Researcher: The target is small ubiquitin-related modifier, with the sequence MADEEAKVKTEGNVINLVVKDQTGNEVHFKVKMKTRLEKVFNAYCNKKGVDTASVRFLFDGNRAKPDSTPEALGMEDGDVLDCVIEQVGGCSCA

The starting minibinder is SPARERRRERAAGAAIAVVEEMEREVARRLGRSSLRVRLTIVMDDYSLAVIIEIEGHRYAANLTNYGPREARRRIRAIFMRYYRRARAQ

This is the structural model for those sequences.
């Protein structure tokens, strides 16, 4: 990181994440870069009253796995995770 | 422990839901169309806290050892504290 953003890291490389669903609801989280995203996913799903297995979270269109971290995904402050319903009955054209 | 971690996650979910509820309720009681509220969930492996900004006033609560029921109670108390100060103006 050669950019100026390094100067804002004071609490163990903390970033702000926003979780959005298909209805436009947003929830803000502040987590460390090494925090497993499963914690964020679980908290969000608890708010919605749904099982984590019934949804998936996308970062830049790619699935963000529960055992991933913001650091592993290359997330930056203010980045968005999209929560979408897990699709299992559709033809995948396989 | 997995059980304590799940409890904190449930408390975080409850906090988010009750903030949305109380935002509308307090706005209604003050005769306003809306209330400017920002909630930030601060969590790591061992702890949970919330930061709530209501019309520029900052409140915080440590929820690390609370389940959903107590988390809701703490959040409602924060909003009622704001309400009492705003009403007295």
């Amino acid at each position: 990181m050669a950019d100026e953003e390094a100067k804002v890291k004071t609490e163990g490389n903390v970033i702000n994440l926003v979780v959005k669903d298909q209805t436009g609801n947003e929830v803000h989280f502040k987590v460390k870069m090494k925090t497993r995203l499963e914690k964020v996913f679980n908290a969000y799903c608890n708010k919605k009253g749904v099982d984590t297995a019934s949804v998936r979270f996308l970062f830049d269109g790619n699935r963000a796995k529960p055992d991933s971290t913001p650091e592993a995904l290359g997330m930056e402050d203010g980045d968005v995770l999209d929560c979408v319903i897990e699709q299992v009955g559709g033809c995948s054209c396989a | 422990s997995p059980a304590r971690e799940r409890r904190r996650e449930r408390a975080a979910g409850a906090a988010i839901a009750v903030v949305e509820e109380m935002e509308r309720e307090v706005a209604r009681r003050l005769g306003r169309s809306s209330l400017r509220v920002r909630l930030t969930i601060v969590m790591d492996d061992y702890s949970l806290a919330v930061i709530i900004e209501i019309e520029g006033h900052r409140y915080a609560a440590n929820l690390t050892n609370y389940g959903p029921r107590e988390a809701r109670r703490r959040i409602r108390a924060i909003f009622m504290r704001y309400y009492r100060r705003a009403r007295a103006q």

Modeller: All the structures and outcomes here are computed predictions of the binding interface, not measurements.

Researcher: What does R10A/M43V do?

Modeller: It ranks lower, so the starting design remains the incumbent. In the binder's first helix, Ala10 grazes target Asn46 just as arginine does. On its first strand, Val43 keeps the backbone hydrogen bond to target Lys30 and the contact with Lys39, but loses Phe29. The shorter side chain may matter, though neither substitution is isolated.

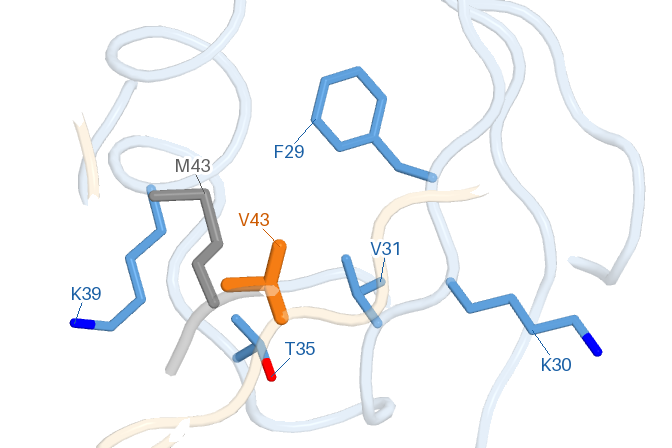
M43V, with the old side chain gray, the new one orange, and target residues including Phe29 and Lys39 blue. The close-ups each come from a single predicted structure, whose polar contacts are dashed; the text goes by what most predictions agree on, which may be fewer bonds.

Researcher: And G13I/T40L/M43Y?

Modeller: Predicted affinity is far lower, and no reliable binding mode emerges. In the incumbent, Gly13 lies close to target Ala43, Asn46 and Lys47, Thr40 meets target Lys30, and Met43 rests against target Phe29 and Lys39. All three replacements are bulkier, so crowding is plausible.

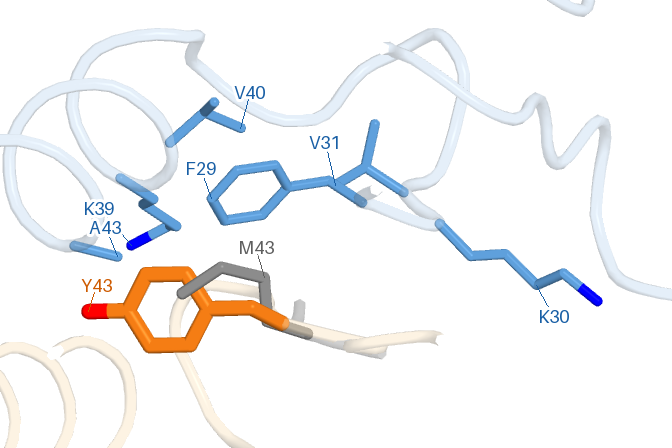
M43Y overlaid on the earlier pose, near target Phe29, Lys39 and Ala43.

Researcher: How about Y46E, in a binder loop?

Modeller: This variant ranks higher and becomes the incumbent. Neither side chain makes a lasting target contact, but binder Asp44 now meets target Lys32. Extra negative charge may suit this lysine-rich surface, although the contacts offer no direct explanation.

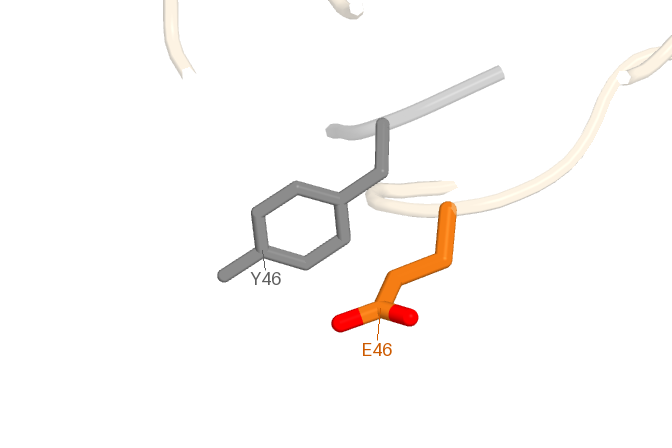
Y46E, with no target residue near enough to draw.

Researcher: What comes of E5R/A17I in the first helix?

Modeller: It is expected to be a much weaker binder, with no dependable placement. The incumbent's Glu5 forms a salt bridge with target Lys39, which arginine could turn into repulsion. Its Ala17 only brushes target Lys47, and isoleucine may not fit there.

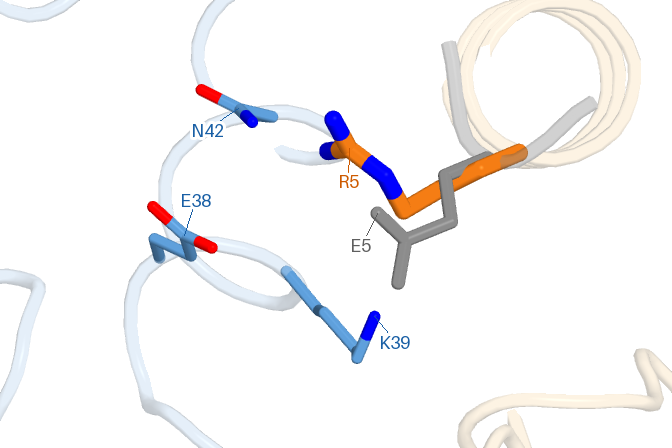
E5R beside target Glu38, Lys39 and Asn42.

Researcher: How does M43I/R81A fare?

Modeller: Predicted affinity is higher, and both substitutions carry forward. Binder Ile43 keeps the backbone bond to target Lys30 and the packing against Lys39 but loses Phe29, as valine does, so that loss alone need not be costly. Position 81, in the second helix, has no persistent target contact either way. Binder Thr40 gains contact with target Lys30, while binder Arg38 loses a hydrogen bond to target His28 and binder Asp44 stops packing against target Lys32. None of this clearly explains the gain.

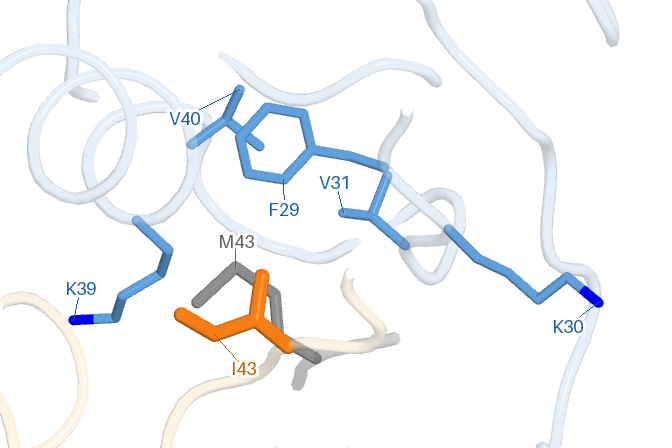
M43I among target Phe29, Lys30 and Lys39.

Researcher: What about A17S/E23K/I43M?

Modeller: It is expected to be a stronger binder and takes over as incumbent. Where alanine skims target Lys47, Ser17 hydrogen-bonds to the backbone of target Lys48. The restored Met43 reaches target Phe29 and Ala43 as well as Lys39, while helix position 23 stays without a regular partner. Binder Ala12, Ile16 and Leu39 gain packing against target Ala43, Tyr44 and Val27, respectively. The helix seems better seated, but no single substitution can take the credit.

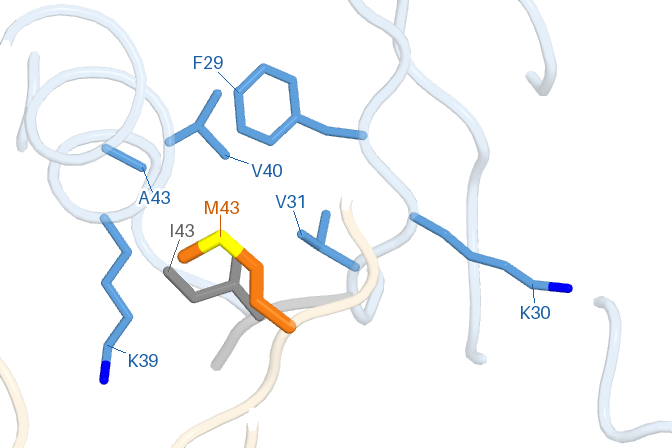
I43M with target Phe29, Lys39 and Ala43.

Researcher: And E9L/I41T/D45E?

Modeller: It ranks far lower, and its placement is uncertain. The incumbent's Ile41 covers target Val27 and Phe29 while pairing with the backbone of His28 and Lys30, so a smaller, polar threonine probably suits it poorly. Binder Glu9's contact with target Asn42 and loop Asp45's salt bridge to target Lys39 may also suffer.

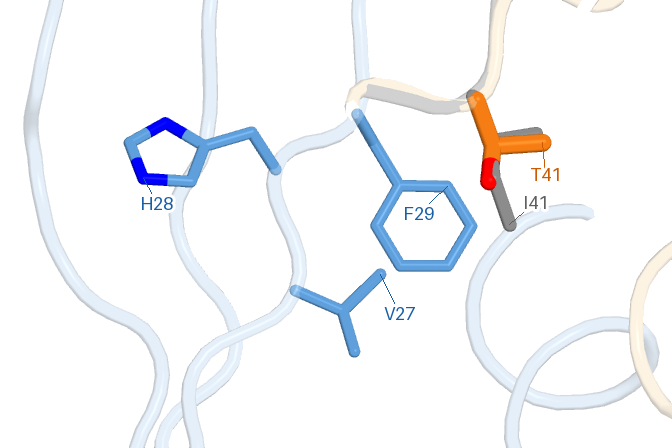
I41T superimposed on the earlier pose, beside target Val27, His28 and Phe29.

Researcher: Where does E9L/R38Y/T40I rank?

Modeller: Far lower than the incumbent. Binder Leu9 trades target Asn42 for Lys39 and a backbone hydrogen bond to Asn46. On the strand, positions 38 and 40 both let go of target His28, with Ile40 meeting Lys30 instead. The helix also loses its recently gained contacts with target Ala43, Tyr44 and Lys48, suggesting a disturbance across the interface.

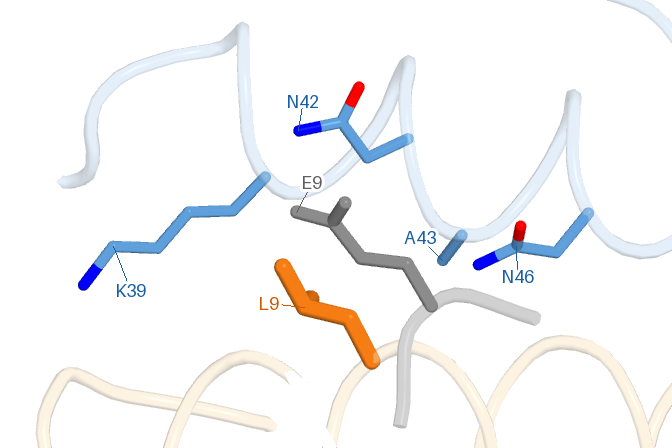
E9L near target Lys39, Asn42 and Asn46.

Researcher: What happens with S33K/R38P?

Modeller: Predicted affinity is much lower. Loop position 33 has no stable target contact before or after, whereas Pro38 gives up arginine's packing against target His28. Proline lacks a backbone amide hydrogen and may distort the strand. The same helix contacts disappear.

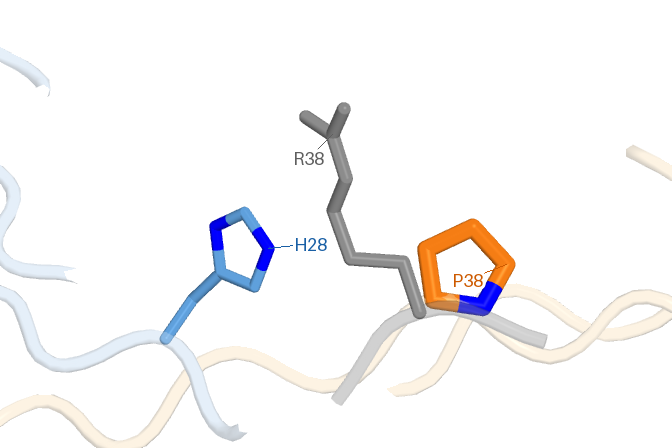
R38P next to target His28.

Researcher: And with E9I/L39E?

Modeller: A much weaker binder is expected. Binder Ile9 retains target Asn42 and adds Ala43. However, Leu39's packing against target Val27 and backbone bond to His28 dwindle to glancing contacts with glutamate, and those helix contacts go again. A charge probably sits poorly against the nonpolar valine.

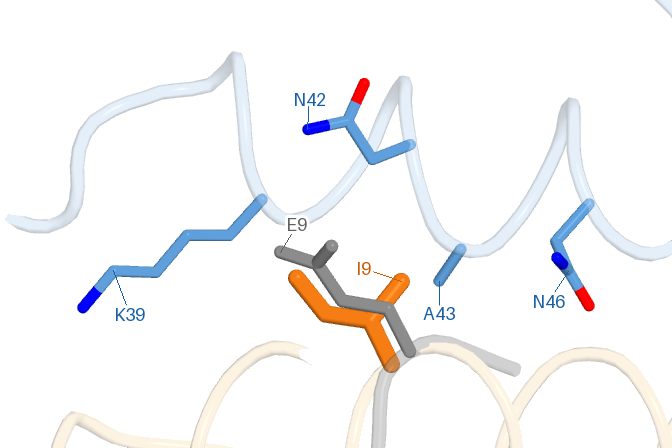
E9I alongside target Asn42 and Ala43.

Researcher: What does I16M do on its own?

Modeller: It ranks far lower. The incumbent's Ile16 nestles against target Val27, Tyr44 and Lys47; methionine exchanges Tyr44 for Phe29 and Ala43, and the binder shifts. Despite a new salt bridge from binder Asp44 to target Lys32, binder Ala12, Ser17 and Leu39 lose contacts, and its Glu5 nears the like-charged target Glu38. Isoleucine's compact, branched shape appears to help position the helix.

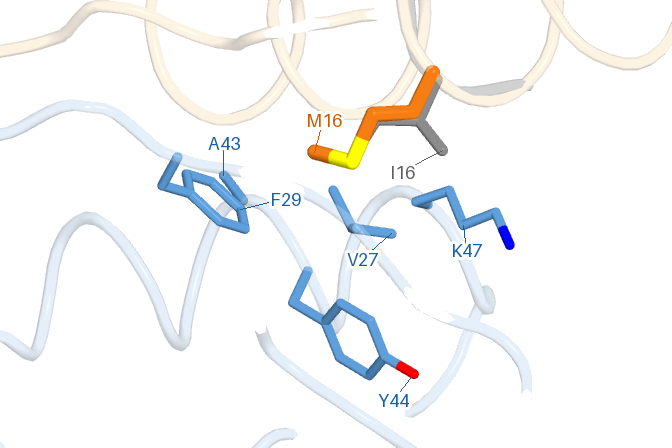
I16M with the old binder overlaid on the new pose, near target Val27, Phe29 and Tyr44.

Researcher: And L39A alone?

Modeller: Predicted affinity is far lower. Alanine loses both the packing against target Val27 and the backbone bond to His28. The binder moves, and its helix contacts with target Ala43, Tyr44 and Lys48 vanish. Leucine's nonpolar bulk thus seems to support both strand pairing and helix position.

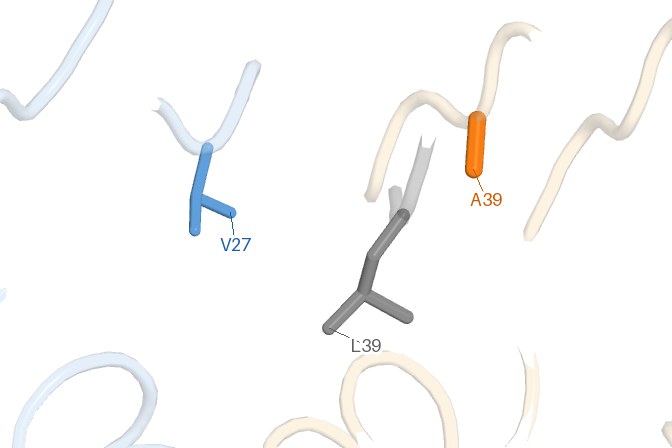
L39A beside target Val27.

Researcher: How does R38N/I41Q compare?

Modeller: It ranks much lower, without a trustworthy pose. Asparagine may be too short to reproduce Arg38's contact with target His28, and glutamine puts a polar amide where Ile41 covers target Val27 and Phe29. Either could be responsible.

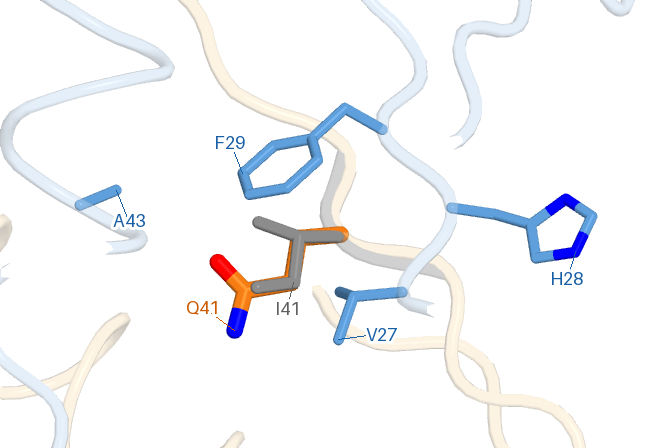
I41Q placed on the earlier pose, with target Val27, His28 and Phe29.

Researcher: What about I16H/V42Y?

Modeller: This variant is expected to be a far weaker binder, and its docking is unresolved. Histidine brings a polar ring to Ile16's site among target Val27, Tyr44 and Lys47. Tyrosine adds bulk where the strand's Val42 leans on target Lys30. Both are plausible mismatches.

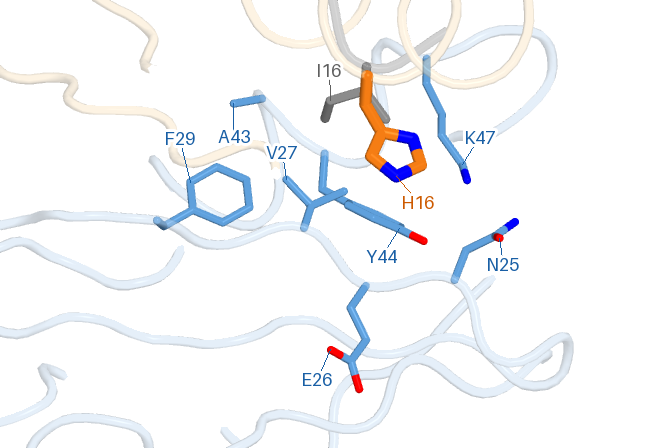
I16H overlaid on the earlier pose, among target Val27, Tyr44 and Lys47.

Researcher: And E5W/R38Y/M43A?

Modeller: Predicted affinity is much lower, with no convincing complex. The substitutions remove the charge that pairs with target Lys39, replace the arginine against target His28, and trim the methionine spanning target Phe29, Lys39 and Ala43. Their individual costs cannot be separated.

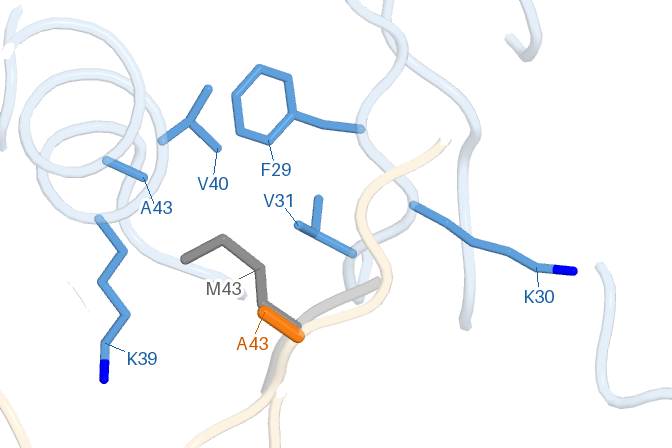
M43A set onto the earlier pose, near target Phe29, Lys39 and Ala43.

Researcher: What is the outcome for R10L/I16L?

Modeller: It ranks far lower. Binder position 10 still only grazes target Asn46, while Leu16 keeps target Val27 and Lys47 but loses Tyr44. Binder Ala12 and Ser17 lose their partners, and Glu20 its salt bridge to target Lys47. Taken with I16M, this suggests that shape matters at position 16 beyond hydrophobicity, though R10L may contribute.

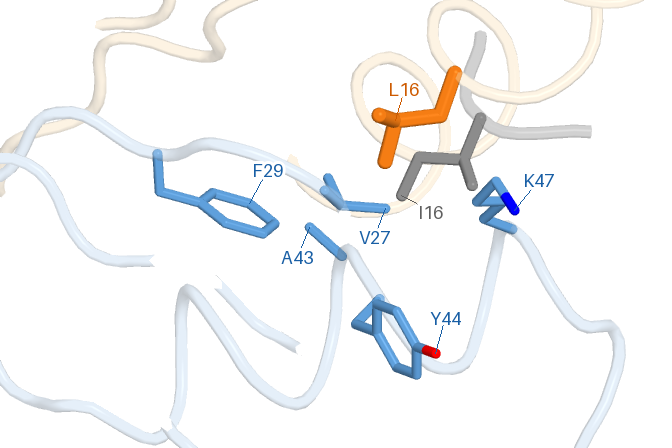
I16L with target Val27, Tyr44 and Lys47.

Researcher: How about S17D/L39Q/T40W?

Modeller: It is expected to be a much weaker binder and cannot be placed reliably. Aspartate lacks serine's hydroxyl for bonding to the target Lys48 backbone, glutamine is polar where Leu39 meets target Val27, and tryptophan may crowd Thr40's spot against target His28. Any of these could contribute.

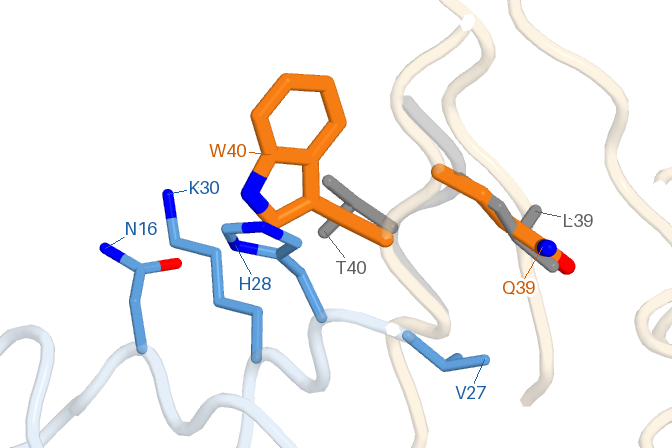
L39Q/T40W superimposed on the earlier pose, beside target Val27, His28 and Lys30.

Researcher: Which design ranks highest overall?

Modeller: The incumbent carrying A17S/E23K/Y46E/R81A, with Met43 restored. It ranks far higher than the start, and its interface is predicted with confidence. Its sequence is SPARERRRERAAGAAISVVEEMKREVARRLGRSSLRVRLTIVMDDESLAVIIEIEGHRYAANLTNYGPREARRRIRAIFMAYYRRARAQ

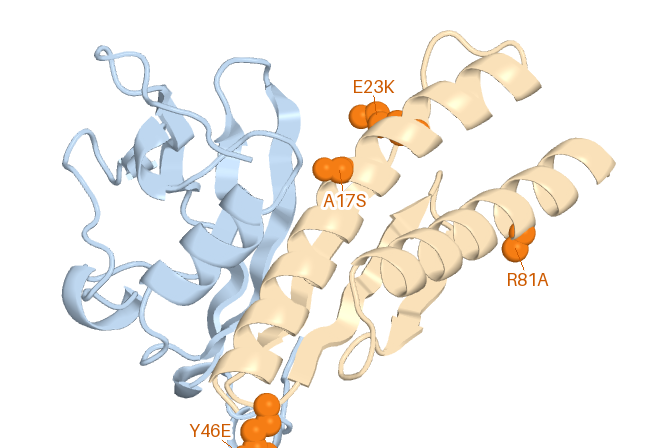
The final complex, with the target pale blue, the binder pale orange, and side chains differing from the start as orange spheres.

Researcher: What does this target want from a binder?

Modeller: The predictions favor a strand that pairs with the backbone of target His28 and Lys30, with nonpolar Leu39 and Ile41 covering the target's Val27 and Phe29 patch. Binder Arg38, Thr40 and Val42 lie against the side chains of target His28 and Lys30. At binder position 43, methionine reaches from the target's strand to its helix, though isoleucine also appears acceptable.

On the binder's helix, they favor isoleucine at 16 against target Val27, Tyr44 and Lys47, small residues at 12 and 13, and a small hydrogen-bond donor at 17. Acidic binder residues complement the target's lysines, with Glu5 and Asp45 at Lys39 and Glu20 at Lys47. Glutamate is also preferred over tyrosine at loop position 46.

The clearest things to avoid are shrinking Leu39 to alanine and swapping Ile16 for methionine, since each alone sharply lowers predicted affinity. Polar residues at binder positions 39 or 41, proline in the strand, bulk at 13 or 17 and a positive charge at 5 also look unfavorable, but that evidence comes only from combined substitutions.